# Mutations in a minibinder against a DUF1876 domain protein

A histidine on one of the target's helices marks the binding site, with two arginines on one side and a valine and a methionine on the other. The target is a DUF1876 domain-containing protein from Streptosporangiaceae, and the binder is a helical miniprotein of 85 residues. All structures and binding outcomes here are computed, not measured.

Target sequence: MTTKRWNIGIDITEQDDETYACARLTTADGVDVTGAGHAHRSPDDRSIPEIGDEIATARALARLSHCLNQIAVKKMAPQQHVLQEVVEPNLPWELPE

Starting binder sequence: KNNYDDFIDFDYEEQKEFLKNIKKLVKEYKFDDFEDEFEVIEKLLEKIEKTKDPEEKEKLIFELMDEFNKIIDKLAKKYKEKEAQ

Computed backbone of the complex, before any changes:
């Protein structure tokens, strides 16, 4: 049995009636994945800022989840075993060996 | 004036590539019945590209993510059905 630990950090910025959240995940493989979210508070509603915090954060986490889905789909594709590019565009110079 | 675009970036080309990768899997496994889902996502991507209002663009991006979730769920179900053969 193998256990992995992932960590997500969330930074929240409030500016006027706008709340922005950025969620950052670092996977066990060292891949850095981010998702961002935003909430706008109506000027007619003087709700406390923490409502915007939850909404923006939920949206940031949703975007982060979407990025993980993209990574998962890429991993489902067959892996090529050849070099990244057989013919390199714009390779005008070779280093001496 | 809002820092939304400076702080948060949506990569339109990355999402097109994501859809392209899903299409490749559907073709590779010879699944069918995904054309409507592909069309919905393609139309959303076009609408997002043309939208300049950050708040409306964000709403459309969440709609896009929801549609991708639906197509991924359908893909997983098709894969599970094929595995049960």
């Amino acid at each position: 049995m193998t256990t992995k630990r992932w960590n997500i950090g969330i930074d929240i910025t409030e500016q006027d009636d706008e709340t922005y959240a950025c969620a950052r995940l670092t996977t066990a493989d060292g891949v850095d994945v981010t998702g961002a979210g935003h909430a706008h508070r109506s000027p007619d509603d003087r709700s406390i800022p923490e409502i915007g915090d939850e909404i923006a954060t939920a949206r940031a986490l949703a975007r982060l989840s979407h990025c993980l889905n993209q990574i998962a789909v890429k991993k489902m594709a067959p892996q090529q075993h050849v070099l990244q590019e057989v013919v390199e565009p714009n390779l005008p110079w070779e280093l001496p060996e | 004036k809002n820092n939304y675009d400076d702080f948060i970036d949506f990569d339109y080309e990355e999402q097109k590539e994501f859809l392209k990768n899903i299409k490749k899997l559907v073709k590779e496994y010879k699944f069918d019945d995904f054309e409507d889902e592909f069309e919905v996502i393609e139309k959303l991507l076009e609408k997002i590209e043309k939208t300049k209002d950050p708040e409306e663009k964000e709403k459309l991006i969440f709609e896009l993510m929801d549609e991708f979730n639906k197509i991924i769920d359908k893909l997983a179900k098709k894969y599970k059905e094929k595995e049960a053969q």

The histidine is H66, and the site runs from target R59 and R63 past N69, Q70, V73 and M76 to the loop residues A77 and P78. Strand residues A36 to H38 lie alongside. The binder meets this surface with helices 1 and 3. Every mutation is in the binder, and each trial is compared with the reference, the best design so far.

## Trial 1: L25V+L64V

L25V+L64V is predicted to bind more tightly than the starting design and becomes the reference. In helix 1, L25 rests against target M76 and A77, whereas the shorter valine keeps only M76. Position 64 in helix 3 has no lasting target contact with either side chain. The contacts do not explain the gain, and neither mutation can be credited alone.

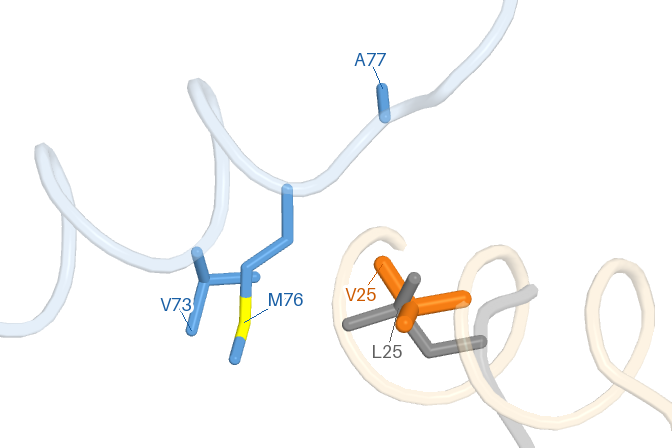
L25V near target V73, M76 and A77, with the old side chain gray, the new one orange and target residues blue. These views use one predicted model apiece and draw its polar contacts as dashes; only those that persist from model to model count as bonds in the text.

## Trial 2: E17A+V25L

E17A+V25L is less likely to bind, by the model. The restored leucine reaches target V73 and A77 as well as M76, the binder shifts, and its Y29 gains a hydrogen bond to the M76 backbone. Position 17 stays clear of the target. The added contacts bring no net benefit, and the mutations are dropped.

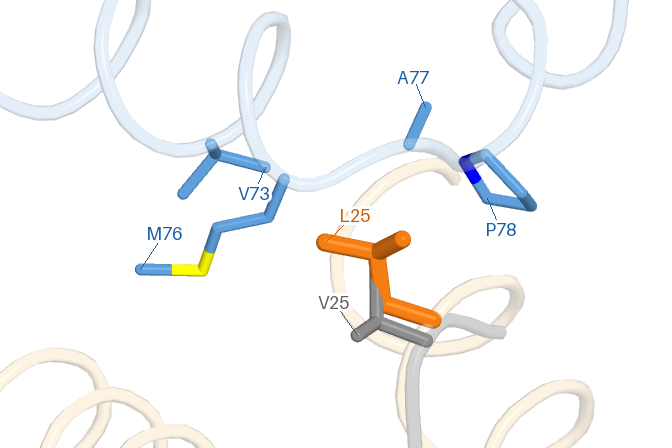
V25L beside target V73, M76, A77 and P78.

## Trial 3: E17M+F18S+M65T

E17M+F18S+M65T is predicted to diminish binding sharply, and the model cannot place the variant reliably. In the reference, F18 covers target H66, N69, Q70 and V73, M65 lies against A62, R63 and H66, and E17 is outside the interface. Replacing two large hydrophobic side chains with small polar ones plausibly hollows out the center of the interface.

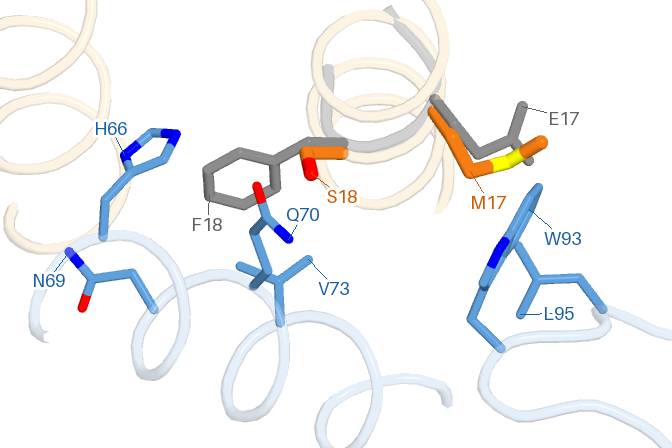
F18S and E17M laid onto the earlier pose, with target H66, N69, Q70 and V73.

## Trial 4: Q15G+F68H

With Q15G+F68H, the binder is far less likely to bind, by the model, and its position is uncertain. In the reference, Q15 hydrogen-bonds to target H66 and Q70, and F68 leans on H66. Glycine may destabilize helix 1, and histidine offers a more polar ring than phenylalanine. Either could be responsible.

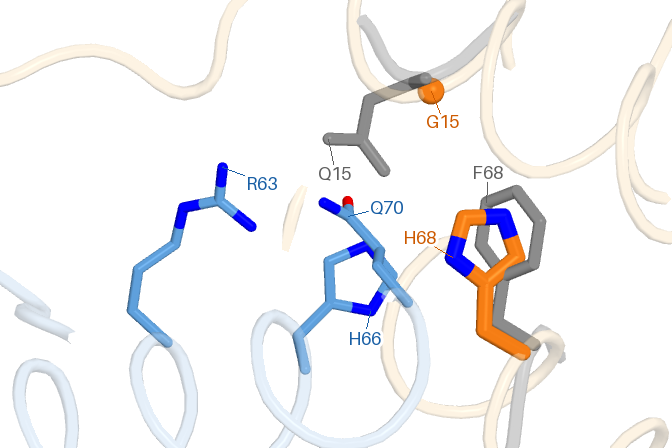
Q15G and F68H laid onto the earlier pose, with target R63, H66 and Q70.

## Trial 5: F7D

F7D leaves predicted binding about the same, and the reference stands. F7 only grazes target A36 and R63, and aspartate makes no lasting contact. The ring apparently contributes little at this edge of the interface.

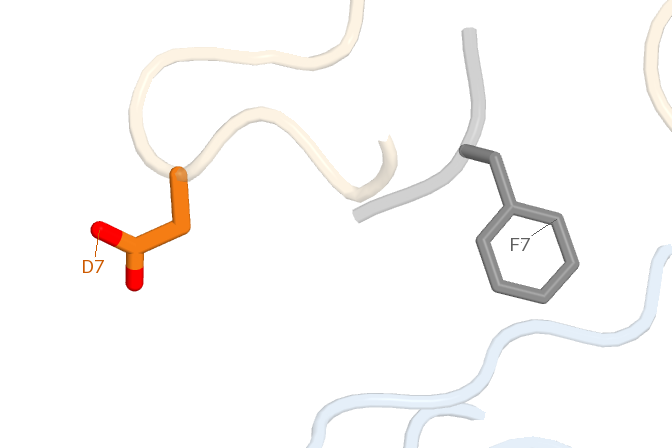
F7D with the old binder laid onto the new pose and no target residue near enough to draw.

## Trial 6: F18N+N69H

F18N+N69H is about as likely to bind as the reference, by the model, and is not kept. N18 retains only target Q70, and H69 trades a hydrogen bond with target N69 for a glancing contact. The binder shifts, bringing its I72 against V73 and breaking the bond from its Q15 to Q70. The rearrangement may compensate for the missing ring, although the contacts do not fully explain this tolerance.

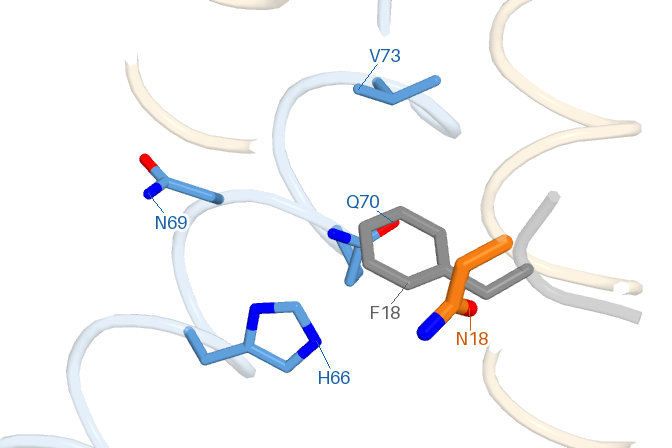
F18N beside target H66, N69, Q70 and V73.

## Trial 7: E58M+F62E+M65S

E58M+F62E+M65S is predicted to bind more weakly. These helix 3 mutations remove the salt bridge from E58 to target R59, the contact of F62 with R59, and those of M65 with A62, R63 and H66. The binder moves, its Y4 meeting target A39, H40 and R41 while its F68 leaves H66. Arginine has a long nonpolar stem as well as a charge, and uncovering those stems may contribute to the loss.

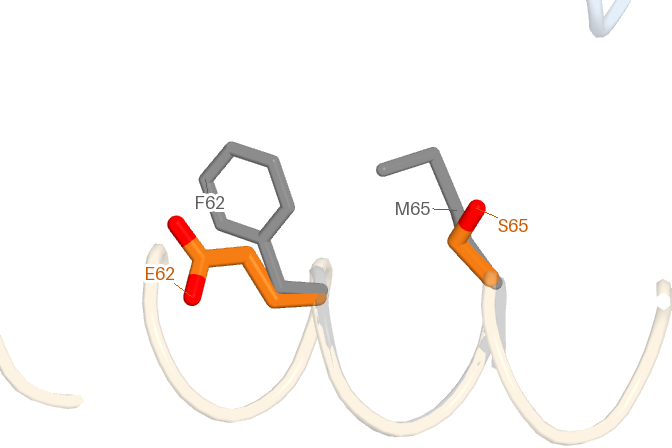
M65S and F62E with the old binder laid onto the new pose and no target residue near enough to draw.

## Trial 8: E28S+I72V

E28S+I72V is predicted to boost binding and becomes the reference. Serine at position 28 keeps the contact that glutamate makes with target P78. In helix 3, V72 touches both target N69 and V73, where I72 touches only N69. Smaller side chains may let the helices settle closer, but the two effects are not separated.

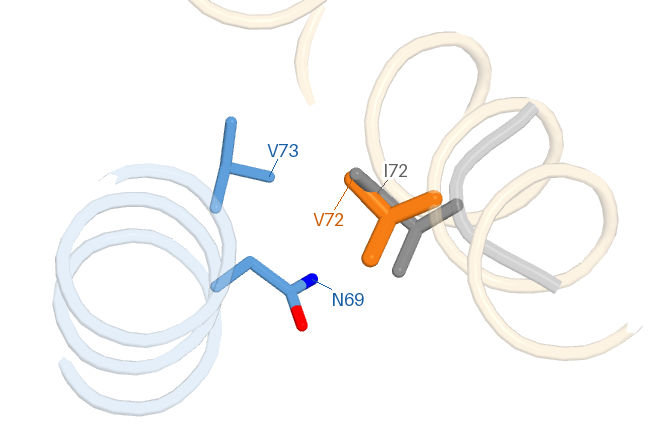
I72V beside target N69 and V73.

## Trial 9: F18W+L75F

F18W+L75F is predicted to bind far more weakly, with no dependable placement on the target. Both mutations enlarge interface residues: F18 over target H66, N69, Q70 and V73, and L75 against M76. Crowding at one or both positions is a reasonable inference.

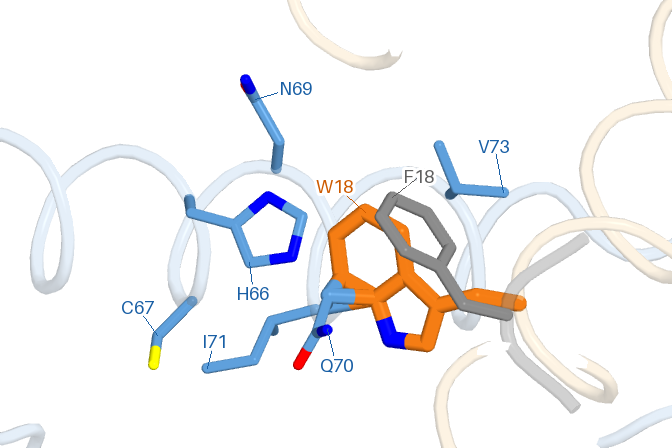
F18W with target H66, N69, Q70 and V73.

## Trial 10: D33G+K47E

D33G+K47E has no clear effect on predicted binding and is set aside. Position 33 is in a loop and position 47 in helix 2, and neither engages the target before or after. Their distance from the interface probably explains why even a charge reversal is tolerated.

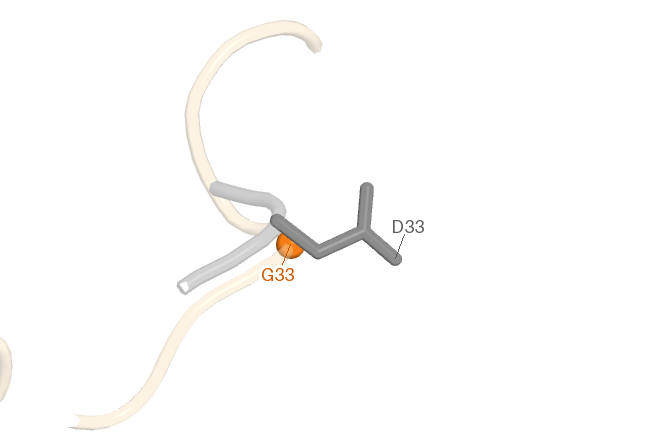
D33G, with no target residue near enough to draw.

## Trial 11: N3I+F7M+D9N

N3I+F7M+D9N is more likely to bind, by the model, and becomes the reference. All three lie early in helix 1. Position 3 exchanges a light touch on target Y20 for one on T13. F7, by now resting on A36 and R59, becomes a methionine that brushes C22 and A36. Position 9 loses a backbone hydrogen bond with R63, and binder Q15 loses its bond to Q70. These sparser contacts do not account for the improvement.

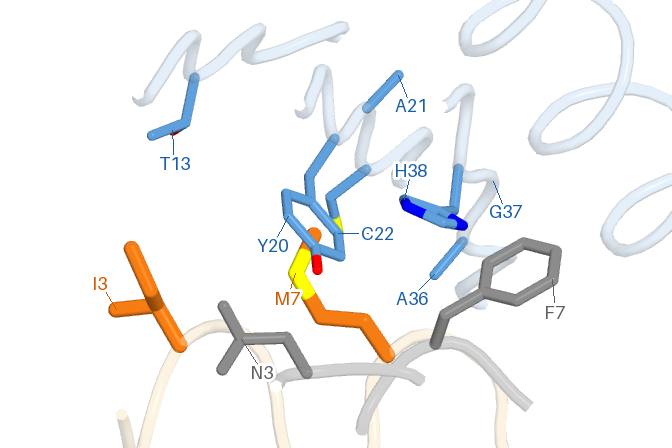
F7M and N3I near target T13, Y20, C22 and A36.

## Trial 12: I8F+N9E+I22Y

The model expects I8F+N9E+I22Y to bind more weakly. F8 extends from target A36 to Y20, G37 and H38, Y22 adds Q70 to the existing V73 contact, and E9 loses a light contact with R63. Binder V25 gains V73, but F18 loses N69 and V73, and Q15 no longer rests on H66. The new rings may gain surface at the expense of the central fit.

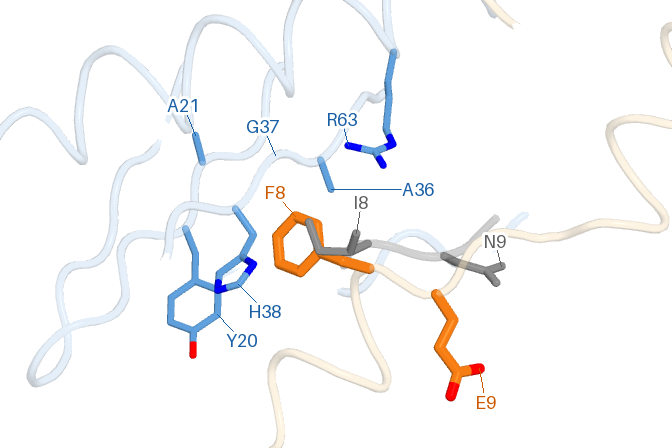
I8F and N9E near target Y20, A36, G37, H38 and R63.

## Trial 13: F18L+F62E

F18L+F62E is predicted to diminish binding greatly. Leucine keeps target Q70 and V73 but does not reach H66 or N69. F62 covers R59, A62 and R63, whereas glutamate only skims R59. Both variants carrying F62E fare worse, suggesting that an opposite charge does not replace nonpolar cover here, though neither isolates the mutation.

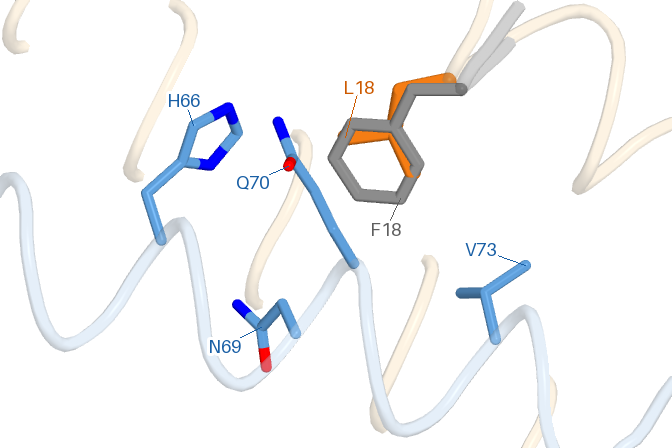
F18L beside target H66, N69, Q70 and V73.

## Trial 14: I22D

I22D alone makes the design less likely to bind, by the model. I22 rests on target V73, while aspartate loses that contact and the binder adopts a different pose. The likely cause is the cost of burying a charge against a hydrophobic side chain.

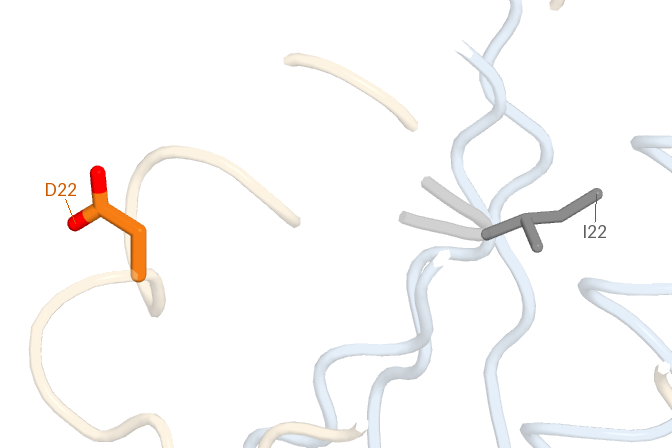
I22D with the old binder laid onto the new pose and no target residue near enough to draw.

## Trial 15: Y79V

Predicted binding is essentially unchanged by Y79V, which is not carried forward. Valine gives up the tyrosine's contact with target M76. Binder Y29 also loses its hydrogen bond to the M76 backbone, and Q15 its packing with H66. These contacts appear dispensable.

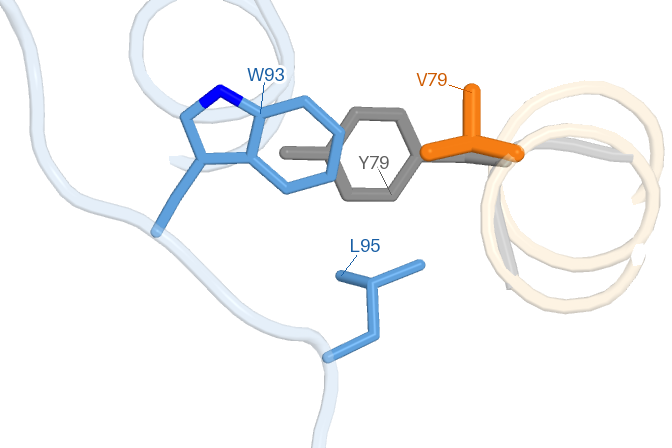
Y79V with the old binder laid onto the new pose, showing target W93 and L95.

## Trial 16: V25W+S28I

V25W+S28I is predicted to bind about as tightly as the reference, which stays. V25 touches target M76 and A77, while tryptophan adds V73 and P78 and hydrogen-bonds to the V73 backbone. I28 keeps P78, and binder N2 and Q15 gain hydrogen bonds to Y20 and Q70, respectively. This end of the site seems to accept bulk without rewarding it.

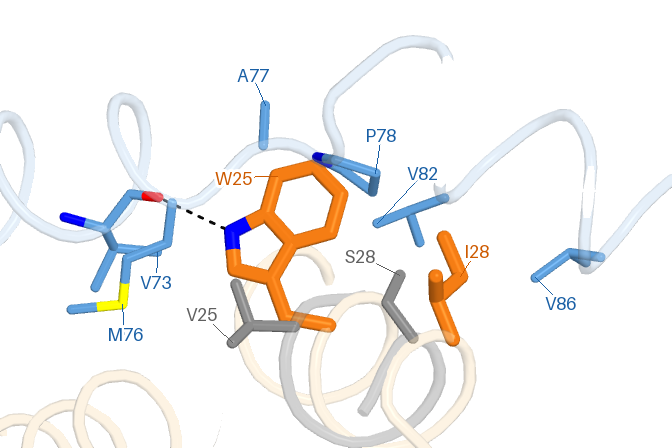
V25W and S28I near target V73, M76, A77 and P78.

## Trial 17: Q15R+V72A+A76E

Q15R+V72A+A76E is much less likely to bind, by the model, which finds no reliable arrangement for it. In the reference, Q15 hydrogen-bonds to target H66, V72 meets N69 and V73, and A76 lightly touches M76. A bulky cation near H66, reduced packing at V73 and an acid beside M76 could each contribute.

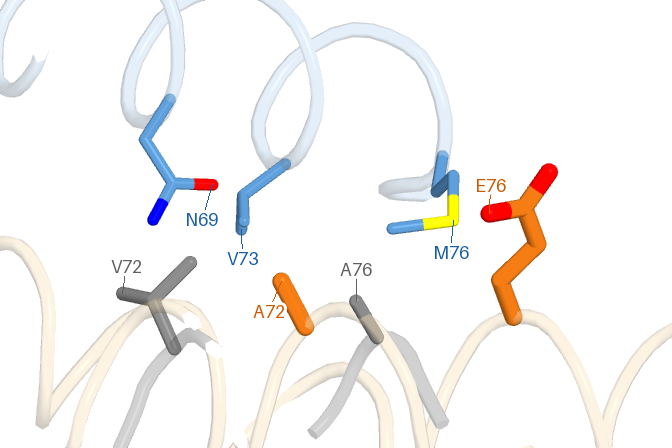
V72A and A76E near target N69, V73 and M76.

## Trial 18: Q15A

Q15A is predicted to boost binding and becomes the reference. Alanine gives up the glutamine's hydrogen bond and packing with target H66. Elsewhere, binder D11 forms a salt bridge with R63, E14 hydrogen-bonds to Q70 and Y4 meets H38, while V25, M65 and V72 lose M76, A62 and V73, respectively. A small, helix-favoring residue may let its neighbors seat better. The lost hydrogen bond alone is therefore unlikely to explain the results with glycine and arginine.

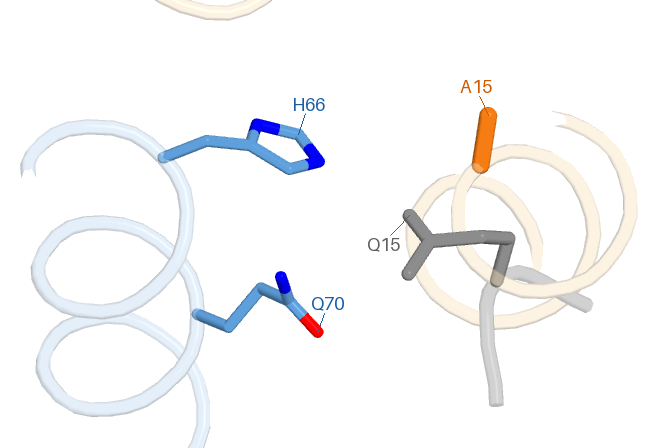
Q15A beside target H66 and Q70.

## The resulting design

The best design overall carries N3I+F7M+D9N+Q15A+L25V+E28S+L64V+I72V. It is predicted to bind far more tightly than the starting design, and its modelled interface is confident.

Final binder sequence: KNIYDDMINFDYEEAKEFLKNIKKVVKSYKFDDFEDEFEVIEKLLEKIEKTKDPEEKEKLIFEVMDEFNKIVDKLAKKYKEKEAQ

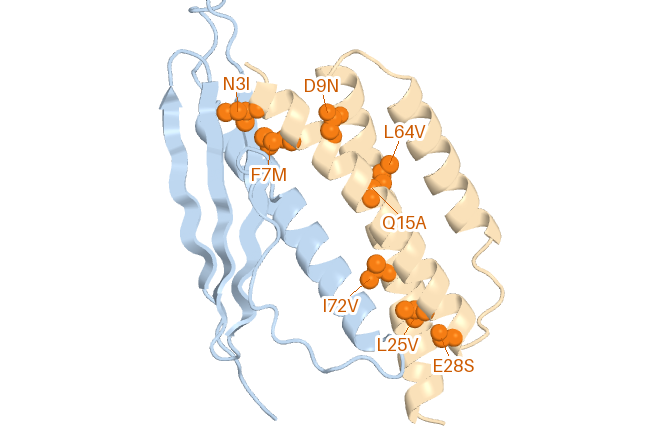
The final complex, with the target pale blue, the binder pale orange and side chains that differ from the start as orange spheres.

## What the target wants from a binder

The predictions favor hydrophobic cover along the target's helical face. Binder F62 covers R59 and A62, M65 covers R63 and H66, F68 meets H66, F18 spans H66 to V73, and I22 rests on V73. Only position 22 is tested alone among these. Phenylalanine is the safest choice at 18, although asparagine is tolerated alongside N69H.

Polar partners complete the modelled interface: binder D11 and E58 pair with target R63, E14 bonds to Q70, and N69 to the target's own N69. Alanine is favored over glutamine at 15. Valine at 25 and 72 and serine at 28 belong to favorable combinations, while positions 33, 47 and 79 tolerate the changes tried.

The predictions argue against charge at 22 and, less directly, against an acid at 62, small polar residues at 65, and glycine or arginine at 15. They also disfavor paired increases in bulk at 18 and 75 or at 8 and 22. Extra contacts alone do not ensure tighter predicted binding, and a close fit along the target helix appears to matter more.